# Tuning a helical minibinder against a bacterial ABM domain

The starting design is a 69-residue minibinder that lays its third helix across a mostly helical surface of a bacterial ABM domain-containing protein.

Target sequence: MDHVLIIHSVRDYAAWKQVFDEAAALRRRAGELSYQLLRDEHDANRVVHFSRWTSLAEARAFFESPGLEEIRRRAGVEAPEFNYLHGLEQGTL

Starting binder: GINEAIRLLERLAEISREKGDKEGYKGIQEFLKRLREIRRLGDTSPKAEVFLEEAIFYIKFIKRQLAAQ

Backbone model:
């Protein structure tokens, strides 16, 4: 139940989303198992990527690689915040 | 493979230098440093394989960016 919560602004959602989709196979090989893509209620360019990972060590290795930082910058990502989380509980009401 | 990825990154580094893209040049050099170490050690671990795939994705991405200029 390890998760990564990424909150960032994007300058152009459609352009960013294309890069995000192109990297899906790479993320899967790196350890991403599933994800939700969300946005701020009032700012359509403030995007949240909440993902489940095989481990936080693998997620850190992937997201902190030097190439990914540059790709995010060129894709228009600004001020990214990364939160590496252990799961406590998941429920349905 | 890794040899081809290194050769392509070396060419992209020269292009970035010629265009004055200092941030791109620095990022490419960091990729090269780590790929050369992987090659030198003969590292075939899953982590090294993923890093090579990251490099290949980066090369494809940067080549598109340069072609669009």
């Amino acid at each position: 139940m390890d998760h990564v919560l990424i909150i960032h602004s994007v300058r152009d959602y459609a352009a960013w989303k294309q890069v995000f989709d192109e990297a899906a196979a790479l993320r899967r090989r790196a350890g991403e198992l599933s994800y939700q893509l969300l946005r701020d209620e009032h700012d359509a360019n403030r995007v949240v990527h909440f993902s489940r990972w095989t481990s936080l060590a693998e997620a850190r290795a992937f997201f902190e690689s030097p190439g990914l930082e540059e790709i995010r910058r060129r894709a228009g990502v600004e001020a990214p915040e990364f939160n590496y989380l252990h799961g406590l509980e998941q429920g349905t009401l | 493979g890794i040899n081809e990825a290194i050769r392509l990154l070396e060419r992209l580094a020269e292009i970035s230098r010629e265009k004055g893209d200092k941030e791109g040049y620095k990022g490419i050099q960091e990729f090269l440093k780590r790929l050369r170490e992987i090659r030198r050690l003969g590292d075939t671990s899953p982590k090294a394989e993923v890093f090579l795939e990251e490099a290949i994705f980066y090369i494809k991405f940067i080549k598109r960016q340069l072609a669009a200029q």

Binder Phe57, Tyr58 and Phe61 cover a patch that includes target Val19, Leu26 and Ile71, while the binder's second helix rests beside target Pro66 and Gly67. Around the edge, binder Asp21, Glu53 and Arg64 form salt bridges with target Arg74, Arg29 and Glu22, respectively.

All structures and binding changes here come from a computational model, not from measurements. Each candidate is made from, and compared with, the parent sequence, meaning the best design so far.

## Candidate 1: F31S and Y58E

Binder Phe31 lies against target Gly67, while binder Tyr58 touches target Ile71 and hydrogen-bonds to Glu70. With both replaced, predicted affinity decreases, so the parent stays. The serine only grazes the target, and the glutamate keeps Ile71 but loses Glu70. Lost aromatic surface is a plausible cause, though the mutations cannot be separated.

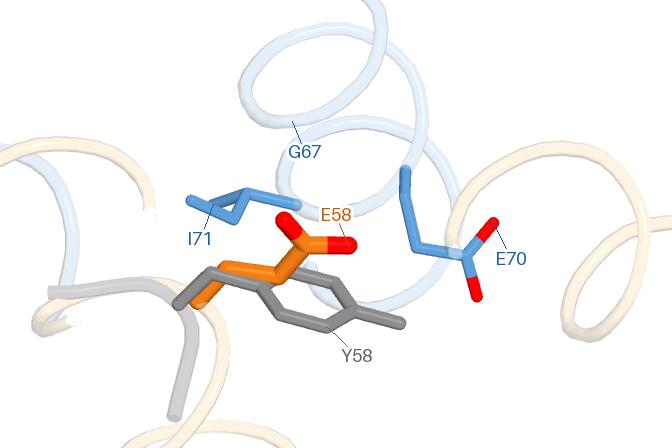
Y58E beside target Gly67, Glu70 and Ile71, with the old side chain gray, the new one orange and target residues blue. Here and below, any dashes link polar atoms that lie close in one sampled model; the text goes by what most predictions agree on, which may be fewer bonds.

## Candidate 2: G27R and P46K

Binder Gly27 scarcely reaches target Glu70, and binder Pro46 has no steady partner. Predicted affinity increases, and both mutations are carried forward. The arginine meets target Pro66 and Glu70 and forms a salt bridge with Glu69, despite nearby Arg73. The lysine pairs with target Glu58. Either new charge pair could contribute.

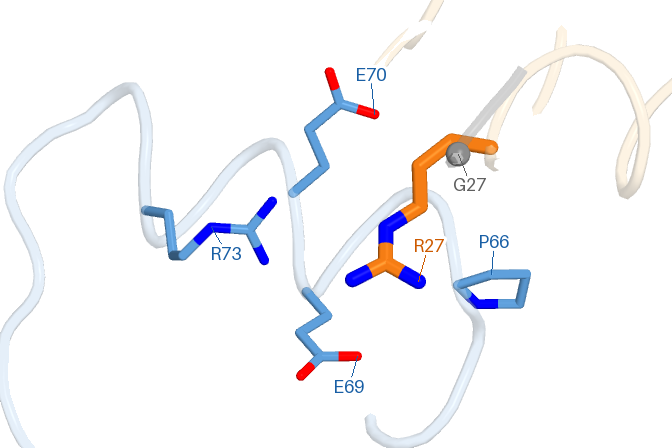
G27R with target Pro66, Glu69, Glu70 and Arg73.

## Candidate 3: F61E

Binder Phe61 sits against target Val19, Ile71 and Arg74. Glutamate here decreases predicted affinity and is dropped. Those contacts vanish and the new acid lies near target Glu22, suggesting both lost packing and charge repulsion.

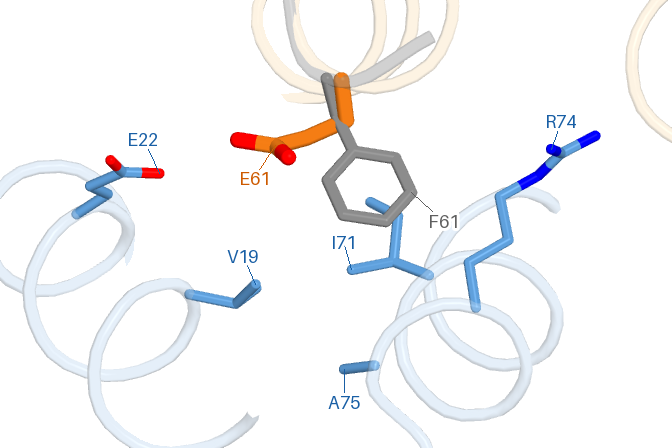
F61E among target Val19, Glu22, Ile71 and Arg74.

## Candidate 4: F61Y

This mutation adds a hydroxyl to the same ring over target Val19, Ile71 and Arg74. Predicted affinity is about the same, and the parent keeps phenylalanine. Tyrosine touches the same residues, so the ring is probably what matters.

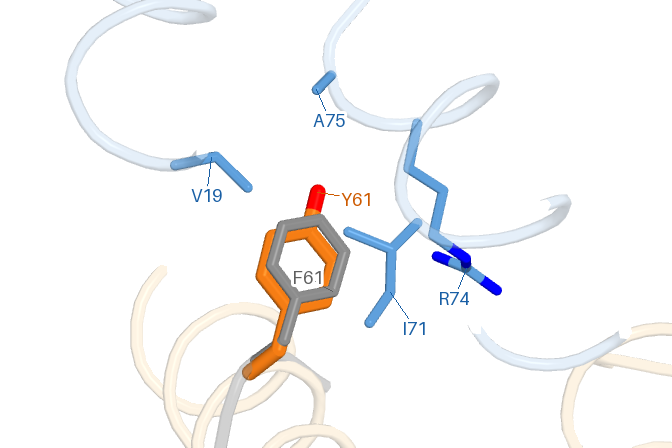
F61Y with target Val19, Ile71 and Arg74.

## Candidate 5: G24K

Binder Gly24 makes only glancing contact with target Glu70 and Arg74. Lysine leaves predicted affinity essentially unchanged and is not kept. It does form a salt bridge with Glu70, but an exposed charge pair may barely repay the cost of shedding water and ordering a flexible side chain.

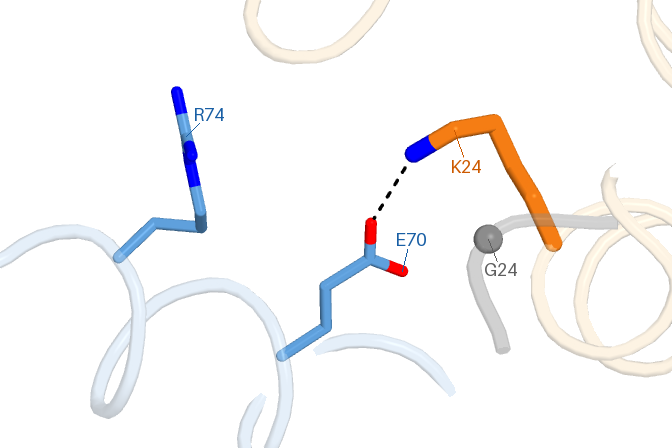
G24K near target Glu70 and Arg74.

## Candidate 6: Y58Q

In the current parent, binder Tyr58 covers target Gly67, Glu70 and Ile71 and hydrogen-bonds to Glu70. Predicted affinity decreases sharply, so tyrosine stays. Glutamine retains only the Ile71 contact, and salt bridges to target Arg73 and Arg74 also disappear. The ring may both fill this surface and steady its surroundings.

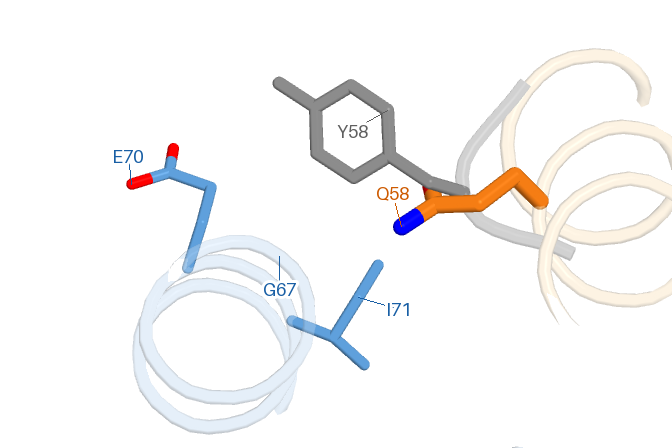
Y58Q with target Gly67, Glu70 and Ile71.

## Candidate 7: R27F and F57N

Binder Arg27 contacts target Pro66, Glu69 and Glu70, while binder Phe57 nestles among target Glu22, Ala23, Leu26 and Ile71. The result is a large decrease in predicted affinity, and neither mutation is kept. The new phenylalanine preserves the packing but not the salt bridge, the asparagine reaches only target Leu26, and binder Tyr58 loses its hydrogen bond. Removing the ring at 57 is a likely contributor, although it is not tested alone.

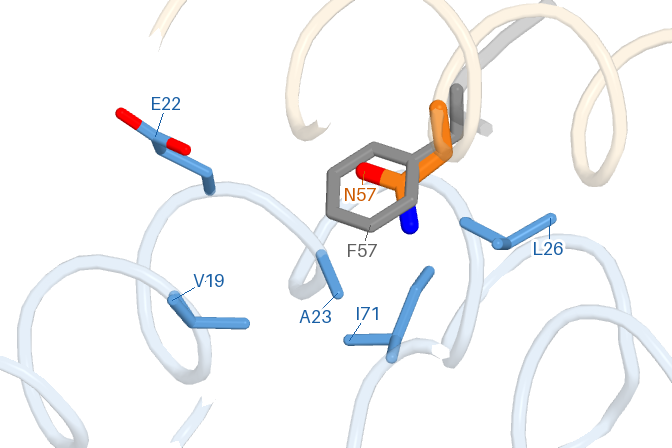
F57N among target Glu22, Ala23, Leu26 and Ile71.

## Candidate 8: Y58K and F61Y

Binder Tyr58 faces target Gly67, Glu70 and Ile71, and binder Phe61 faces target Val19, Ile71 and Arg74. Predicted affinity decreases steeply, and the pair is discarded. The model cannot place this binder reliably, leaving no new contacts to interpret. Since F61Y alone is neutral on this parent, Y58K is the likely cause.

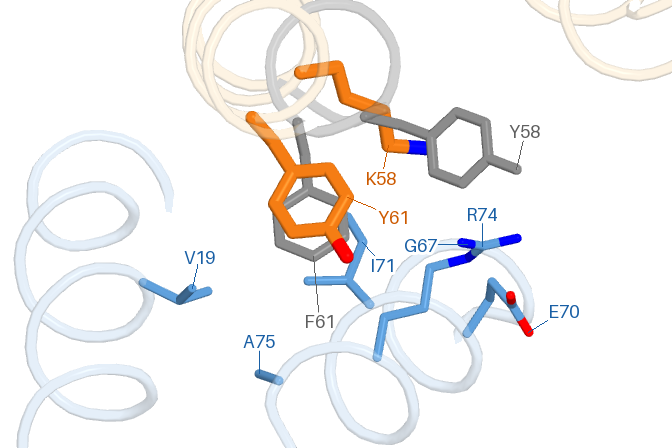
Y58K and F61Y with target Val19, Gly67, Glu70, Ile71 and Arg74.

## Candidate 9: Q65E

Binder Gln65 leans on target Arg74 and hydrogen-bonds to it. Predicted affinity holds steady with glutamate, and the parent stands. Despite their opposite charges, the new residue hardly meets Arg74, which suggests that this peripheral contact matters little.

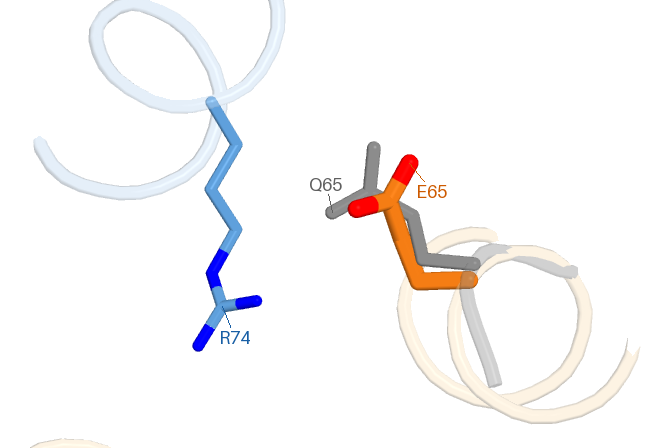
Q65E beside target Arg74.

## Candidate 10: E54V

Binder Glu54 touches target Leu26 and hydrogen-bonds to Ser65. Valine increases predicted affinity and enters the parent sequence. It fits against target Leu26, Phe62, Ser65 and Leu68. Better nonpolar packing may outweigh the loss of the hydrogen bond and of salt bridges to target Arg73 and Arg74.

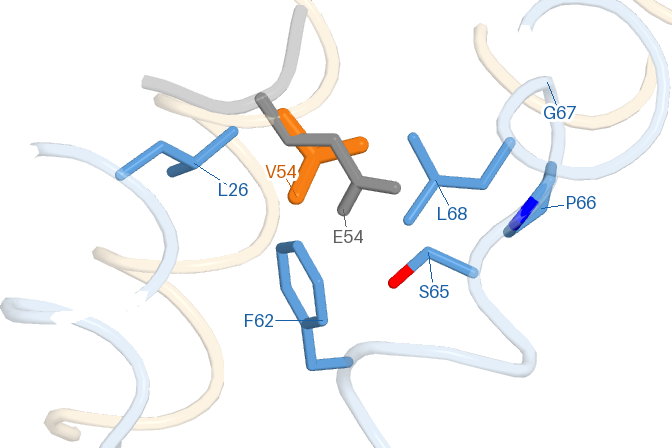
E54V with target Leu26, Phe62, Ser65 and Leu68.

## Candidate 11: R27V

Binder Arg27 now forms a salt bridge with target Glu70 but also lies near the positive Arg73. Predicted affinity increases with valine, which is carried forward. It only brushes target Pro66, Gly67 and Glu70, while binder Glu23 regains a salt bridge with target Arg73. Relief of charge repulsion may explain the gain.

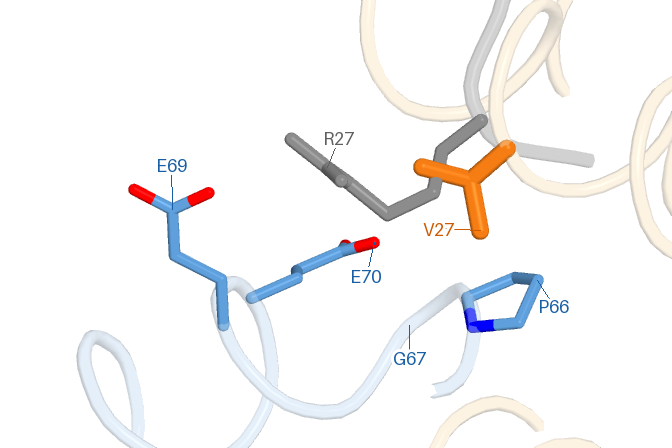
R27V near target Pro66, Gly67, Glu69 and Glu70.

## Candidate 12: V54E

Binder Val54, in contact with target Leu26, Phe62, Ser65 and Leu68, reverts to glutamate. Predicted affinity decreases, so the parent keeps valine. The glutamate touches Leu26 and Phe62 without hydrogen-bonding to Ser65, probably leaving its charge poorly satisfied in nonpolar surroundings.

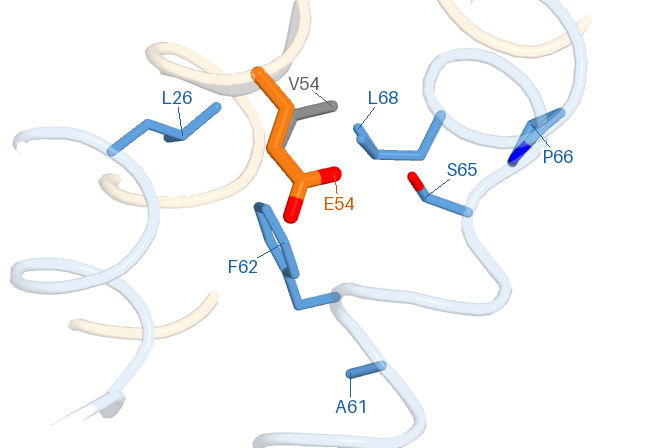
V54E among target Leu26, Phe62, Ser65 and Leu68.

## Candidate 13: F61Y

On the updated parent, binder Phe61 still rests against target Val19, Ile71 and Arg74. Tyrosine makes no appreciable difference to predicted affinity and is not adopted. The contacts persist, again suggesting that either ring serves.

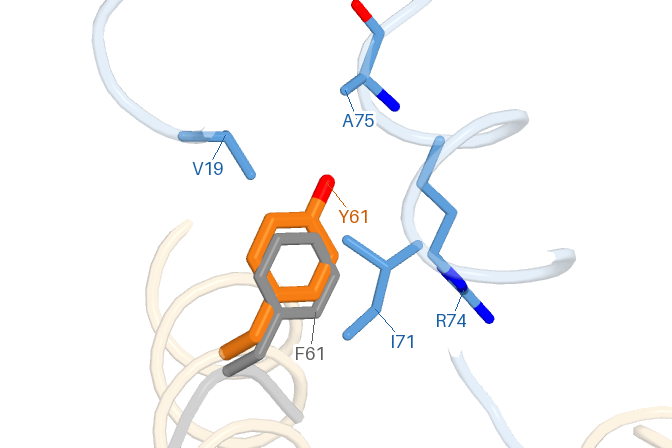
F61Y beside target Val19, Ile71, Arg74 and Ala75.

## Candidate 14: F57L and Y58A

Binder Phe57 contacts target Glu22, Ala23, Leu26 and Ile71, and binder Tyr58 contacts target Gly67, Glu70 and Ile71. Replacing both greatly decreases predicted affinity, and the parent is retained. No dependable binding arrangement emerges. Both replacements are nonpolar, so the patch seems to need size and shape as well as hydrophobicity.

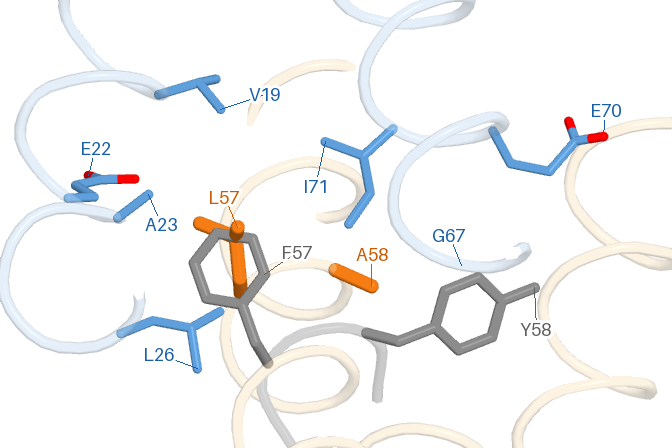
F57L and Y58A with target Glu22, Ala23, Leu26, Gly67, Glu70 and Ile71.

## Candidate 15: G24A and E30Y

Binder Gly24 lies just within reach of target Glu70, and binder Glu30 rests on target Pro66. Together the mutations increase predicted affinity, and both join the parent. The alanine makes a backbone hydrogen bond to Glu70, and the tyrosine keeps the Pro66 contact. Alanine favors helices more than glycine does, and aromatic rings stack well on proline, so either could help.

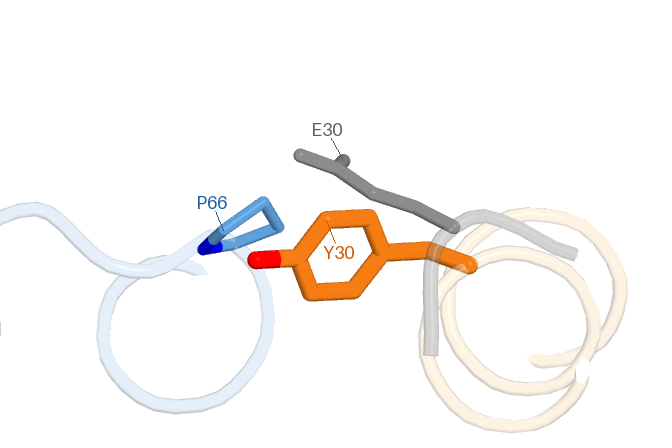
E30Y beside target Pro66.

## Candidate 16: F31Y and V54E

Binder Phe31 lies against target Gly67, while binder Val54 now touches target Leu26 and Phe62. Predicted affinity increases, and both mutations are kept. The tyrosine stays on Gly67. The glutamate meets target Leu26 and Leu68 and makes the Ser65 hydrogen bond missing in candidate 12. That bond is not a full explanation, since valine outperformed a hydrogen-bonded glutamate in candidate 10. The gain could come from F31Y or the altered background, and the contacts do not settle it.

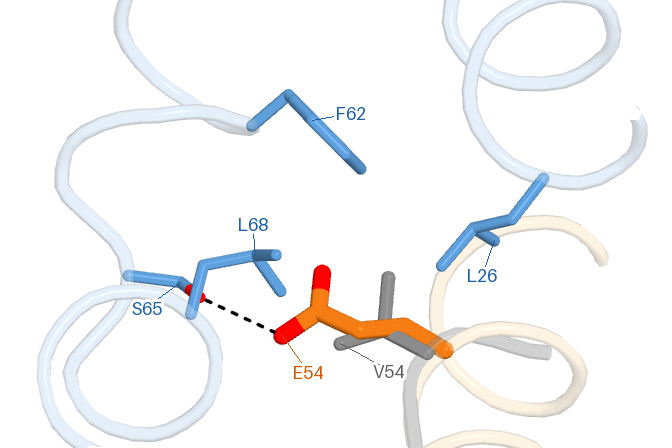
V54E with target Leu26, Phe62, Ser65 and Leu68.

## The resulting design

Candidate 16 is the best overall, with predicted affinity far above the start and a confidently modelled interface. Its net mutations are G24A, G27V, E30Y, F31Y and P46K.

Final binder: GINEAIRLLERLAEISREKGDKEAYKVIQYYLKRLREIRRLGDTSKKAEVFLEEAIFYIKFIKRQLAAQ

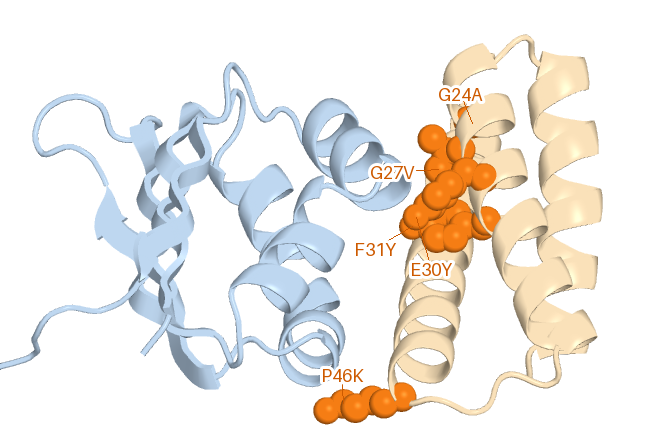
The final complex, with the target pale blue, the binder pale orange and side chains that differ from the start as orange spheres.

## What this target wants from a binder

The predictions favor aromatic side chains at binder positions 57, 58 and 61, gathered around target Ile71. Tyr58 has strong support, position 61 accepts phenylalanine or tyrosine, and the case for Phe57 rests on paired mutations. Every candidate that trades one of these rings for a smaller or charged side chain loses predicted affinity, making such swaps the main thing to avoid.

On the binder's second helix, the favored combination is Ala24 and Val27 near target Glu70, with tyrosines at 30 and 31 over target Pro66 and Gly67. Of these, only the valine is tested alone. Binder position 54 depends on context: valine wins the direct comparisons, yet the best design has glutamate hydrogen-bonded to target Ser65.

Charges at the rim are less dependable. An added salt bridge can leave predicted affinity unchanged, and binder Lys46 ends up without its partner. The predictions favor preserving the aromatic core first, then judging each new charge against all of its neighbors.